# Shaping a nanobody against profilin-1

The nanobody covers a patch of *Caenorhabditis elegans* profilin-1 where strands and a loop lie between helices, mixing nonpolar and charged side chains.

Target sequence: MSGWNAYIDTMTAAAPSIKRCAIVGAADGSVWARTEADNVFKASEEELKTFVALFNDVTQVPAKGADIEGVHYVVPRTEESLIFGKKENTGFFAVKTKSAVLIAVYEGPNEVAAQVRKAVESMQTYLNNAGY

Starting nanobody: QVQLQESGGGLVQPGGSLRLSCAASGFTFDDYYMYWVRQAPEKGLEWVSTISSSGSYTYYADSVKGRFTVSRDNAKNTLYLQMNSLKPEDAAQYYCAADIYESGYPDYRGQGTQVTVSS

The predicted pose of the binder on its target:
């Protein structure tokens, strides 16, 4: 937990509009680190297991959307290792690395969302290069 | 200046077909994902379809999958939506939309074109 918390801190510092985020195991959705205290990332073990399985075939996700923290998001497109979620003025980005899924929940307009995407993709690249 | 102009709406009977077009200018059309969204009276915007910049990937809302087909002609800077087997529930103002900020959700749309489905 302590080592993985540094990556949480890095992402939230890079994009302050991130309200909550987590790093979870790609195989089973187990929580490796998450925002805590005032901004606890709250998703059940069952929800996270279902969520990470979406990366087995991201092309199927847009038809049904996705759920995180009990909130349903429309998913208007995906990329091989990236799922976008949107609901009103809030949304999420989720990216897959070799071993993990990074989830960031934000609030704000589309230019804010673009900043969150860049921060999450930068961490994705870093973890992949480090073998995770 | 980004400009999106929809056309091809109209009145159609249930079960009928329409083809919507969207002429785009003011940006490099073939660099961007394009979207169709719609709005029925007293309802919020509803995402309908997405197409990748090259046209290689298409995505549809569950309510239209199998009935609607999105396509694009990058040489003509034009986006299309072929709507078949239209239902009264499809009646709405249809908007062509682009994701200029590359956030994954469209942030720019045209004035729209009206689709009315009635017997």
């Amino acid at each position: 937990m302590s080592g993985w918390n540094a990556y949480i801190d890095t992402m939230t510092a890079a994009a302050p509009s991130i309200k909550r985020c987590a790093i979870v195991g790609a195989a089973d959705g187990s929580v490796w680190a998450r925002t805590e205290a005032d901004n606890v990332f709250k998703a059940s073990e069952e929800e996270l297991k279902t969520f990470v399985a979406l990366f087995n075939d991201v092309t199927q996700v847009p038809a049904k959307g996705a759920d995180i923290e009990g909130v349903h998001y429309v998913v208007p497109r995906t990329e091989e290792s990236l799922i976008f979620g949107k609901k009103e003025n809030t949304g999420f980005f989720a990216v897959k690395t070799k071993s993990a899924v990074l989830i960031a929940v934000y609030e704000g307009p589309n230019e804010v969302a673009a900043q969150v995407r860049k921060a999450v993709e930068s961490m994705q690249t870093y973890l992949n290069n480090a073998g995770y | 200046q980004v400009q999106l102009q929809e056309s091809g709406g109209g009145l159609v009977q249930p079960g009928g077909s329409l083809r919507l077009s969207c002429a785009a200018s003011g940006f490099t059309f073939d660099d961007y994902y394009m979207y169709w969204v719609r709005q029925a009276p007293e309802k919020g915007l509803e995402w309908v379809s997405t197409i990748s910049s090259s046209g290689s990937y298409t995505y549809y809302a569950d309510s239209v999958k199998g009935r609607f087909t999105v396509s694009r002609d990058n040489a003509k800077n034009t986006l299309y939506l072929q709507m078949n087997s239209l239902k009264p529930e499809d009646a709405a103002q249809y908007y062509c939309a682009a994701d200029i900020y590359e956030s994954g959700y469209p942030d720019y749309r045209g004035q729209g074109t009206q689709v009315t489905v009635s017997s």

All structures and outcomes here are computed predictions rather than measurements. Numbering runs sequentially along each chain, without an antibody scheme. The binder has three variable loops, CDR1 to CDR3, on a supporting framework. Each design changes the current lead, the best binder so far.

## 1. Positions 33, 61 and 105

Q: This design puts tryptophan in place of Tyr33, lysine in place of Ala61 and leucine in place of Tyr105. CDR1's Tyr33 rests on target Arg77, and framework Ala61 has no steady contact. CDR3's Tyr105 meets target Pro76 and Lys86, and its backbone hydrogen-bonds to Asn110. Is predicted binding better or worse?

A: Probably worse, so the starting nanobody stays. Trp33 keeps target Arg77, and Lys61 finds no partner. Leu105 touches target Phe84 and Lys86 but loses Pro76 and Asn110, while hydrogen bonds to target Thr78 and Arg117 disappear elsewhere. These losses may matter, but no single change can be blamed.

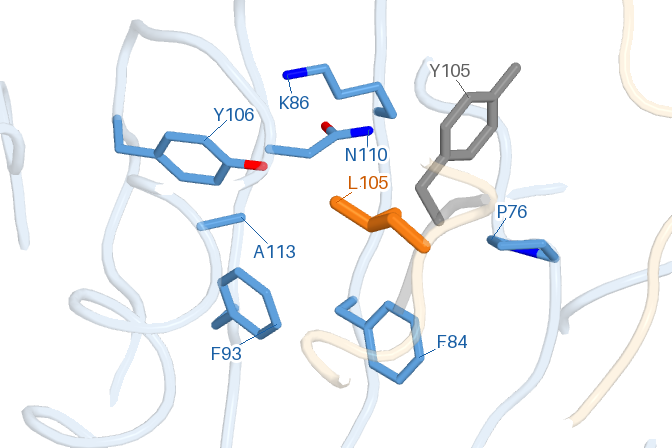
Leucine (orange) in place of Tyr105 (gray), with target residues (blue) including Pro76, Phe84, Lys86 and Asn110. Throughout, dashed lines are the polar contacts of just the one model drawn; some don't hold up in repeat predictions, and the text doesn't count them.

## 2. Positions 61 and 103

Q: CDR3's Ser103 lies against target Asn110 and Ala113. Does phenylalanine in place of Ser103, with lysine in place of the noncontacting Ala61, weaken or strengthen the modelled grip?

A: It weakens the modelled grip greatly, and neither change is kept. No reliable binding arrangement emerges. A large ring may not fit against this helix, though there are no contacts to confirm that.

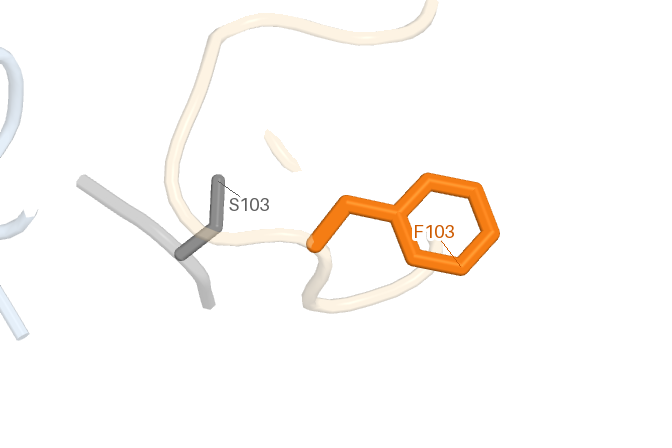
Phenylalanine in place of Ser103, with the old binder overlaid on the new pose.

## 3. Positions 61 and 101

Q: CDR3's Tyr101 touches target Asn110 and Glu111. What is the expected effect of phenylalanine in place of Tyr101, again with lysine in place of Ala61?

A: Decline, and a large one, so both are dropped. The binder cannot be placed with confidence. The lost hydroxyl may matter beside these polar residues, but this pairing does not isolate it.

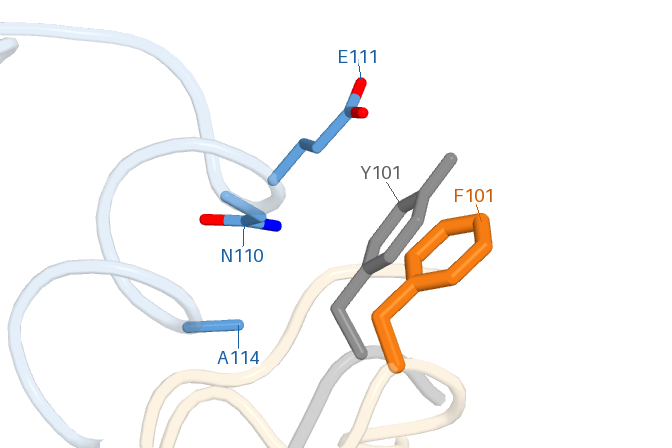
Phenylalanine in place of Tyr101, beside target Asn110, Glu111 and Ala114.

## 4. Positions 102 and 103

Q: In CDR3, Glu102's backbone hydrogen-bonds to target Arg117, and Ser103 meets target Asn110 and Ala113. Is stronger binding predicted with aspartate in place of Glu102 and valine in place of Ser103?

A: Yes, and this becomes the current lead. Asp102 makes a salt bridge and a backbone hydrogen bond with target Arg77, while Val103 adds target Ala114. Elsewhere, binder Asp62 engages target Ala63 and Lys64, and target Asn110 trades a hydrogen bond with binder Pro106 for one with Asp99. Charge pairing and fuller nonpolar contact could both contribute.

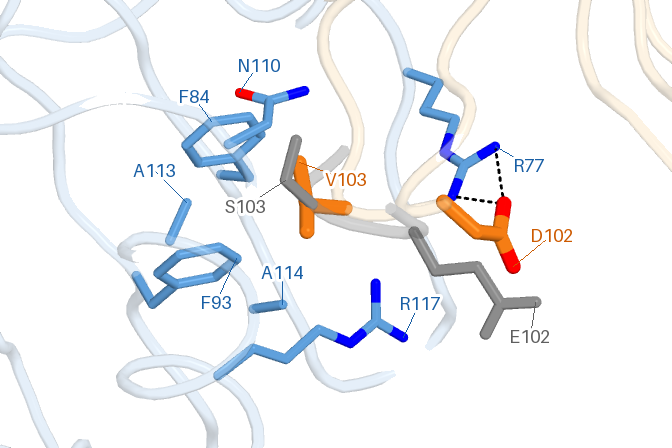
Valine in place of Ser103 and aspartate in place of Glu102, near target Arg77, Ala113, Ala114 and Arg117.

## 5. Positions 33 and 107

Q: Binder Tyr33 leans on target Arg77, while CDR3's Asp107 touches and hydrogen-bonds to target Asn110. Do tryptophan in place of Tyr33 and histidine in place of Asp107 leave computed binding better or worse?

A: Neither; it looks about equal, and the current lead stands. Trp33 still meets Arg77, and His107 retains the hydrogen bond. Binder Tyr35 and Thr50 gain contacts along the target loop, perhaps offsetting binder Asp62's loss of target Ala63 and Lys64.

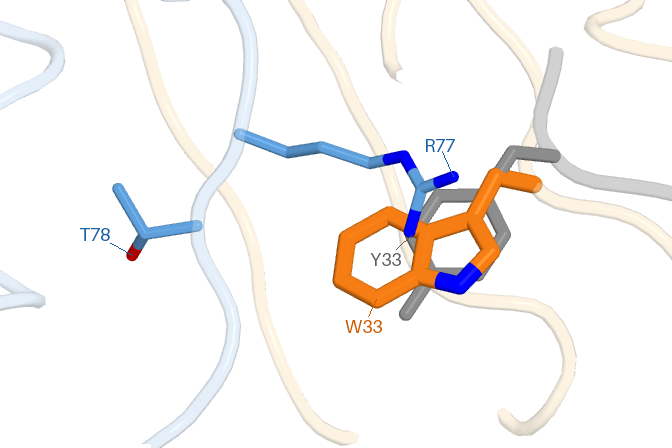
Tryptophan in place of Tyr33, with target Arg77 and Thr78.

## 6. Positions 101 and 105

Q: Binder Tyr101 now touches target Asn110, Glu111 and Ala114. Binder Tyr105 covers target Val74, Pro76, Phe84 and Lys86, its backbone bonding to Asn110. Do histidine in place of Tyr101 and tryptophan in place of Tyr105 loosen or tighten the predicted grip?

A: They tighten it, and both carry forward. His101 keeps target Asn110 and Glu111, and Trp105 keeps its predecessor's partners except Phe84. Binder Asp102 gains a salt bridge to target Arg117, and Val103 reaches target Phe93, although binder Asp62 and Asp99 lose some contacts. The benefit may come from how CDR3 settles as a whole.

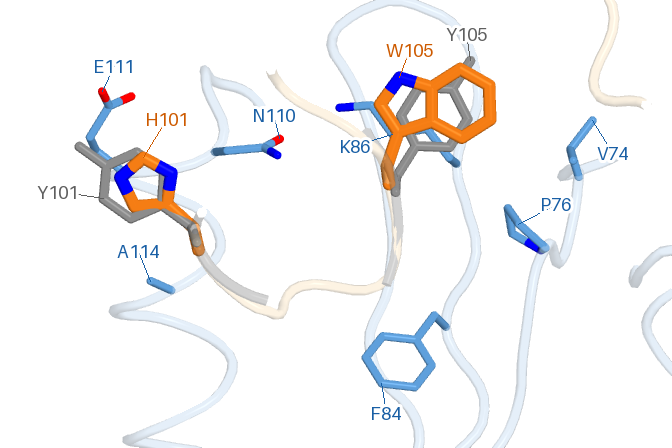
Tryptophan in place of Tyr105 and histidine in place of Tyr101, near target Val74, Pro76, Lys86, Asn110 and Glu111.

## 7. Positions 33 and 57

Q: Binder Tyr33 contacts target Arg77; CDR2's Tyr57 has no consistent partner. What binding effect is expected from tryptophan in place of Tyr33 and arginine in place of Tyr57?

A: Essentially none, so neither is adopted. Trp33 stays on target Arg77, Arg57 only grazes target Thr78, and binder Trp47 loses target Pro62. The new charge seems to find nothing to pair with.

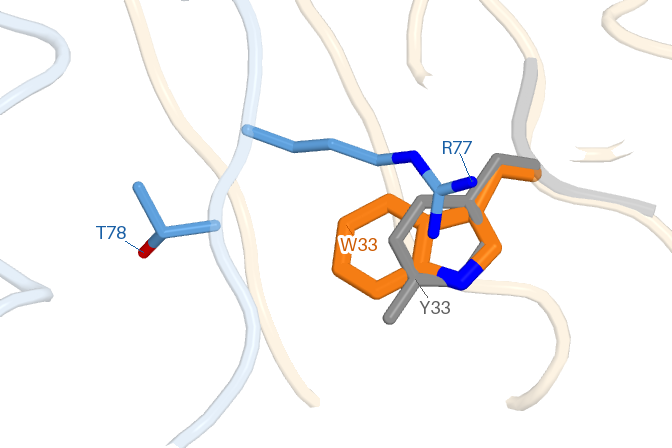
Tryptophan in place of Tyr33, beside target Arg77 and Thr78.

## 8. Positions 105 and 107

Q: Binder Trp105 covers target Val74, Pro76 and Lys86, and both its backbone and Asp107 contact target Asn110. Is binding predicted to strengthen with glutamate in place of Trp105 and tyrosine in place of Asp107?

A: No, it is predicted to be far weaker, and the current lead remains. The binder sits differently, with Glu105 lacking a steady partner and Tyr107 against target Glu111. Swapping a broad ring for a charge over a largely nonpolar patch is a plausible cause, though Tyr107 may contribute.

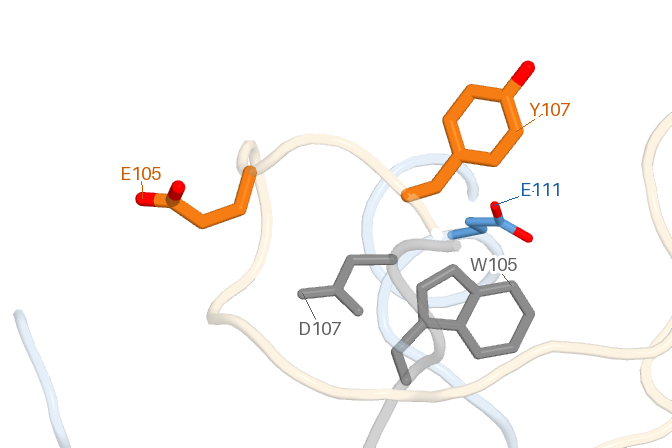
Glutamate in place of Trp105 and tyrosine in place of Asp107, with target Glu111 and the old binder overlaid on the new pose.

## 9. Position 99

Q: CDR3's Asp99 forms a salt bridge with target Arg77. Does glutamate in place of Asp99 make modelled binding better or worse?

A: Better, and this design becomes the current lead. The salt bridge persists, while binder Asp107 and the backbone of Pro106 gain hydrogen bonds to target Asn110. Glutamate carries the same charge one carbon farther out, which may let CDR3 hold Arg77 while settling against Asn110.

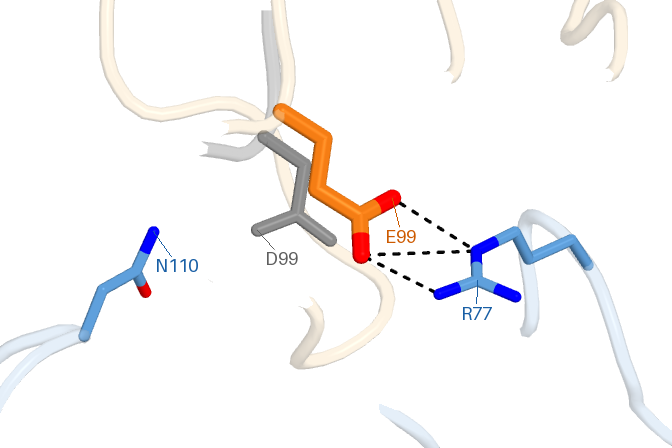
Glutamate in place of Asp99, with target Arg77 and Asn110.

## 10. Position 100

Q: CDR3's Ile100 makes no lasting target contact. Does glutamate in place of Ile100 weaken or strengthen the computed grip?

A: Neither; it is essentially unchanged, and isoleucine stays. Glu100 is also unpartnered. Binder Asp62 gains target Ala63 and His101 gains target Ala114, while Trp105 loses target Val74. An extra acid apparently offers little without a partner.

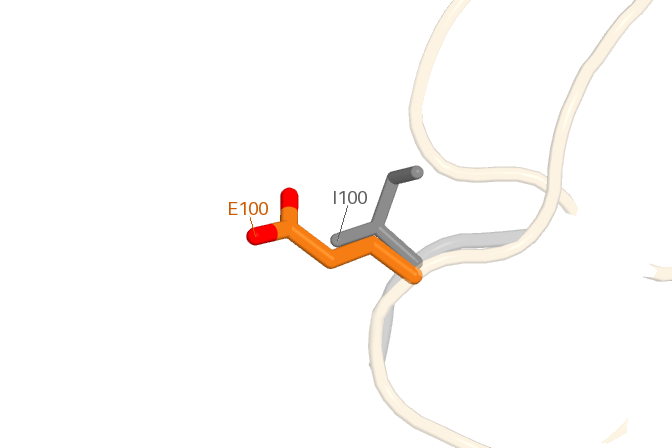
Glutamate in place of Ile100, with no target residue near enough to draw.

## 11. Position 61

Q: Framework Ala61 now brushes target Ala63. What is the predicted consequence of lysine in place of Ala61 alone?

A: None to speak of, so it is set aside. Lys61 skims target Pro62 and Ala63, and binder Trp105 loses target Val74. This points toward the phenylalanines as the trouble in designs 2 and 3, although those began from a different lead.

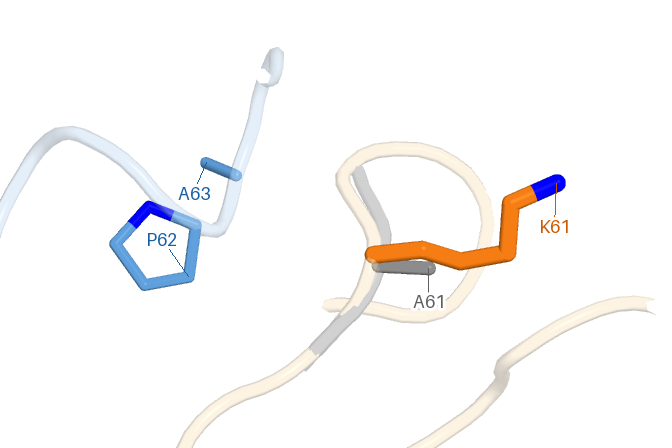
Lysine in place of Ala61, near target Pro62 and Ala63.

## 12. Positions 5 and 39

Q: Framework Gln5 and Gln39 have no steady target partners. Are valine in place of Gln5 and arginine in place of Gln39 predicted to strengthen binding?

A: No, it appears comparable, and neither is kept. Binder Asp62 picks up target Ala63, but both new side chains remain outside the interface, which probably explains the result.

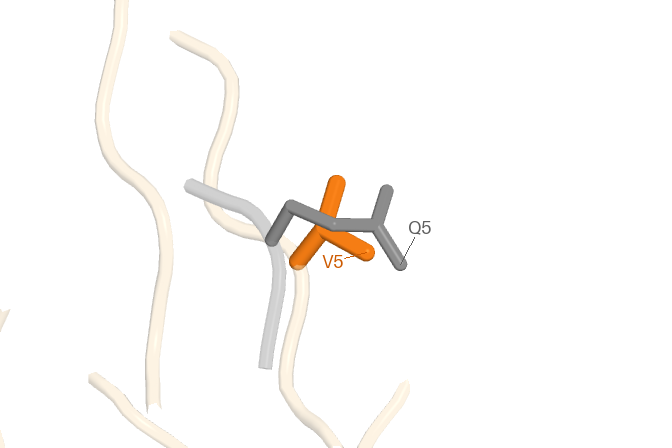
Valine in place of Gln5, with no target residue close enough to show.

## 13. Positions 35, 59 and 103

Q: CDR1's Tyr35 rests on target Pro76, CDR2's Tyr59 on target Pro62 and Arg77, and CDR3's Val103 on target Phe93, Asn110, Ala113 and Ala114. Is expected binding better or worse with tryptophan in place of Tyr35, serine in place of Tyr59 and phenylalanine in place of Val103?

A: Far worse, and all are discarded. No dependable complex emerges. Crowding at 35 or 103, or the missing ring at 59, could be responsible. Phenylalanine at 103 also features in design 2, making it a suspect without isolating it.

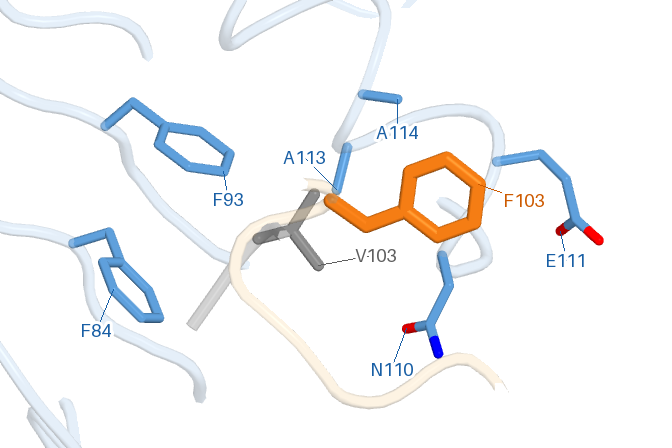
Phenylalanine in place of Val103, near target Phe84, Phe93, Asn110, Ala113 and Ala114.

## 14. Positions 30 and 33

Q: In CDR1, Asp30 has no regular contact and Tyr33 lies on target Arg77. Do serine in place of Asp30 and tryptophan in place of Tyr33 weaken or strengthen the predicted grip?

A: Neither, and the current lead holds. Ser30 stays unengaged and Trp33 keeps Arg77. Binder Thr50 gains target Pro76 and Tyr59 gains target Thr59, while Trp105 loses target Val74. Either ring at 33 seems able to lie against the arginine.

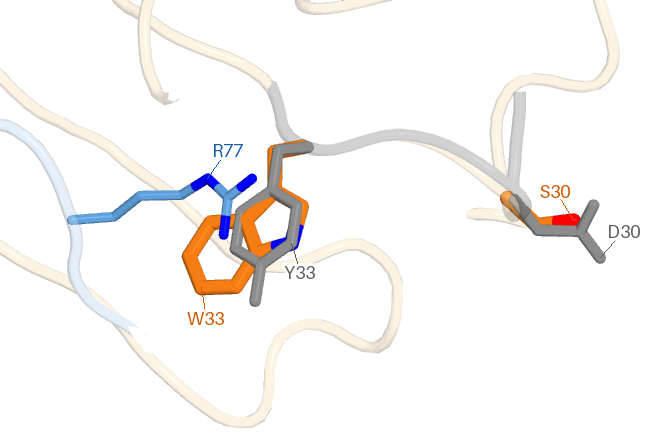
Tryptophan in place of Tyr33 and serine in place of Asp30, with target Arg77.

## What this target wants

Design 9 is the best overall, predicted to bind far better than the start and with a confidently modelled interface. It carries Glu99, His101, Asp102, Val103 and Trp105, all in CDR3.

Final nanobody: QVQLQESGGGLVQPGGSLRLSCAASGFTFDDYYMYWVRQAPEKGLEWVSTISSSGSYTYYADSVKGRFTVSRDNAKNTLYLQMNSLKPEDAAQYYCAAEIHDVGWPDYRGQGTQVTVSS

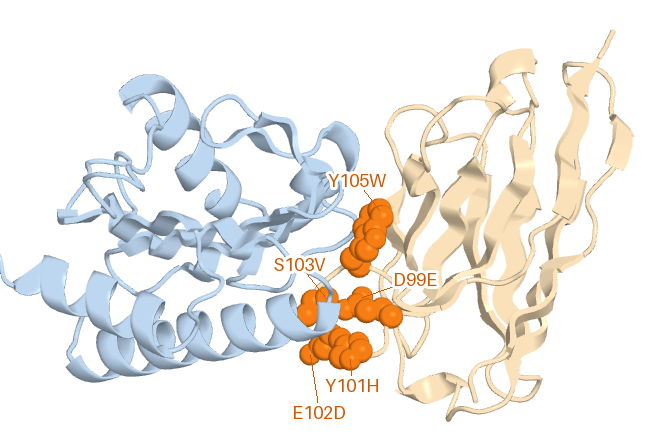
The final complex, with the target pale blue, the binder pale orange and side chains that differ from the start as orange spheres.

The predictions favor acids that reach the target's arginines: binder Glu99 for Arg77, and binder Asp102 for Arg77 and Arg117, despite the nearby negative charge of target Glu79. They favor a compact nonpolar residue at 103 against target Phe93, Ala113 and Ala114, and a broad aromatic at 105 over target Val74, Pro76 and Lys86. A polar ring at 101 and hydrogen bonds from binder positions 105 to 107 suit target Asn110. Of the retained changes, only Glu99 is tested alone.

Outside CDR3, binder Tyr33, Tyr35, Trp47, Thr50 and Tyr59 cover the surface around target Pro62, Pro76 and Arg77, while binder Asp62 pairs with target Lys64.

On the evidence of combined changes, the predictions disfavor phenylalanine at 101 or 103, leucine or glutamate at 105, and reshaping several packed positions as in design 13. Enlarging the ring at 33 or altering residues without a target partner brings no predicted gain.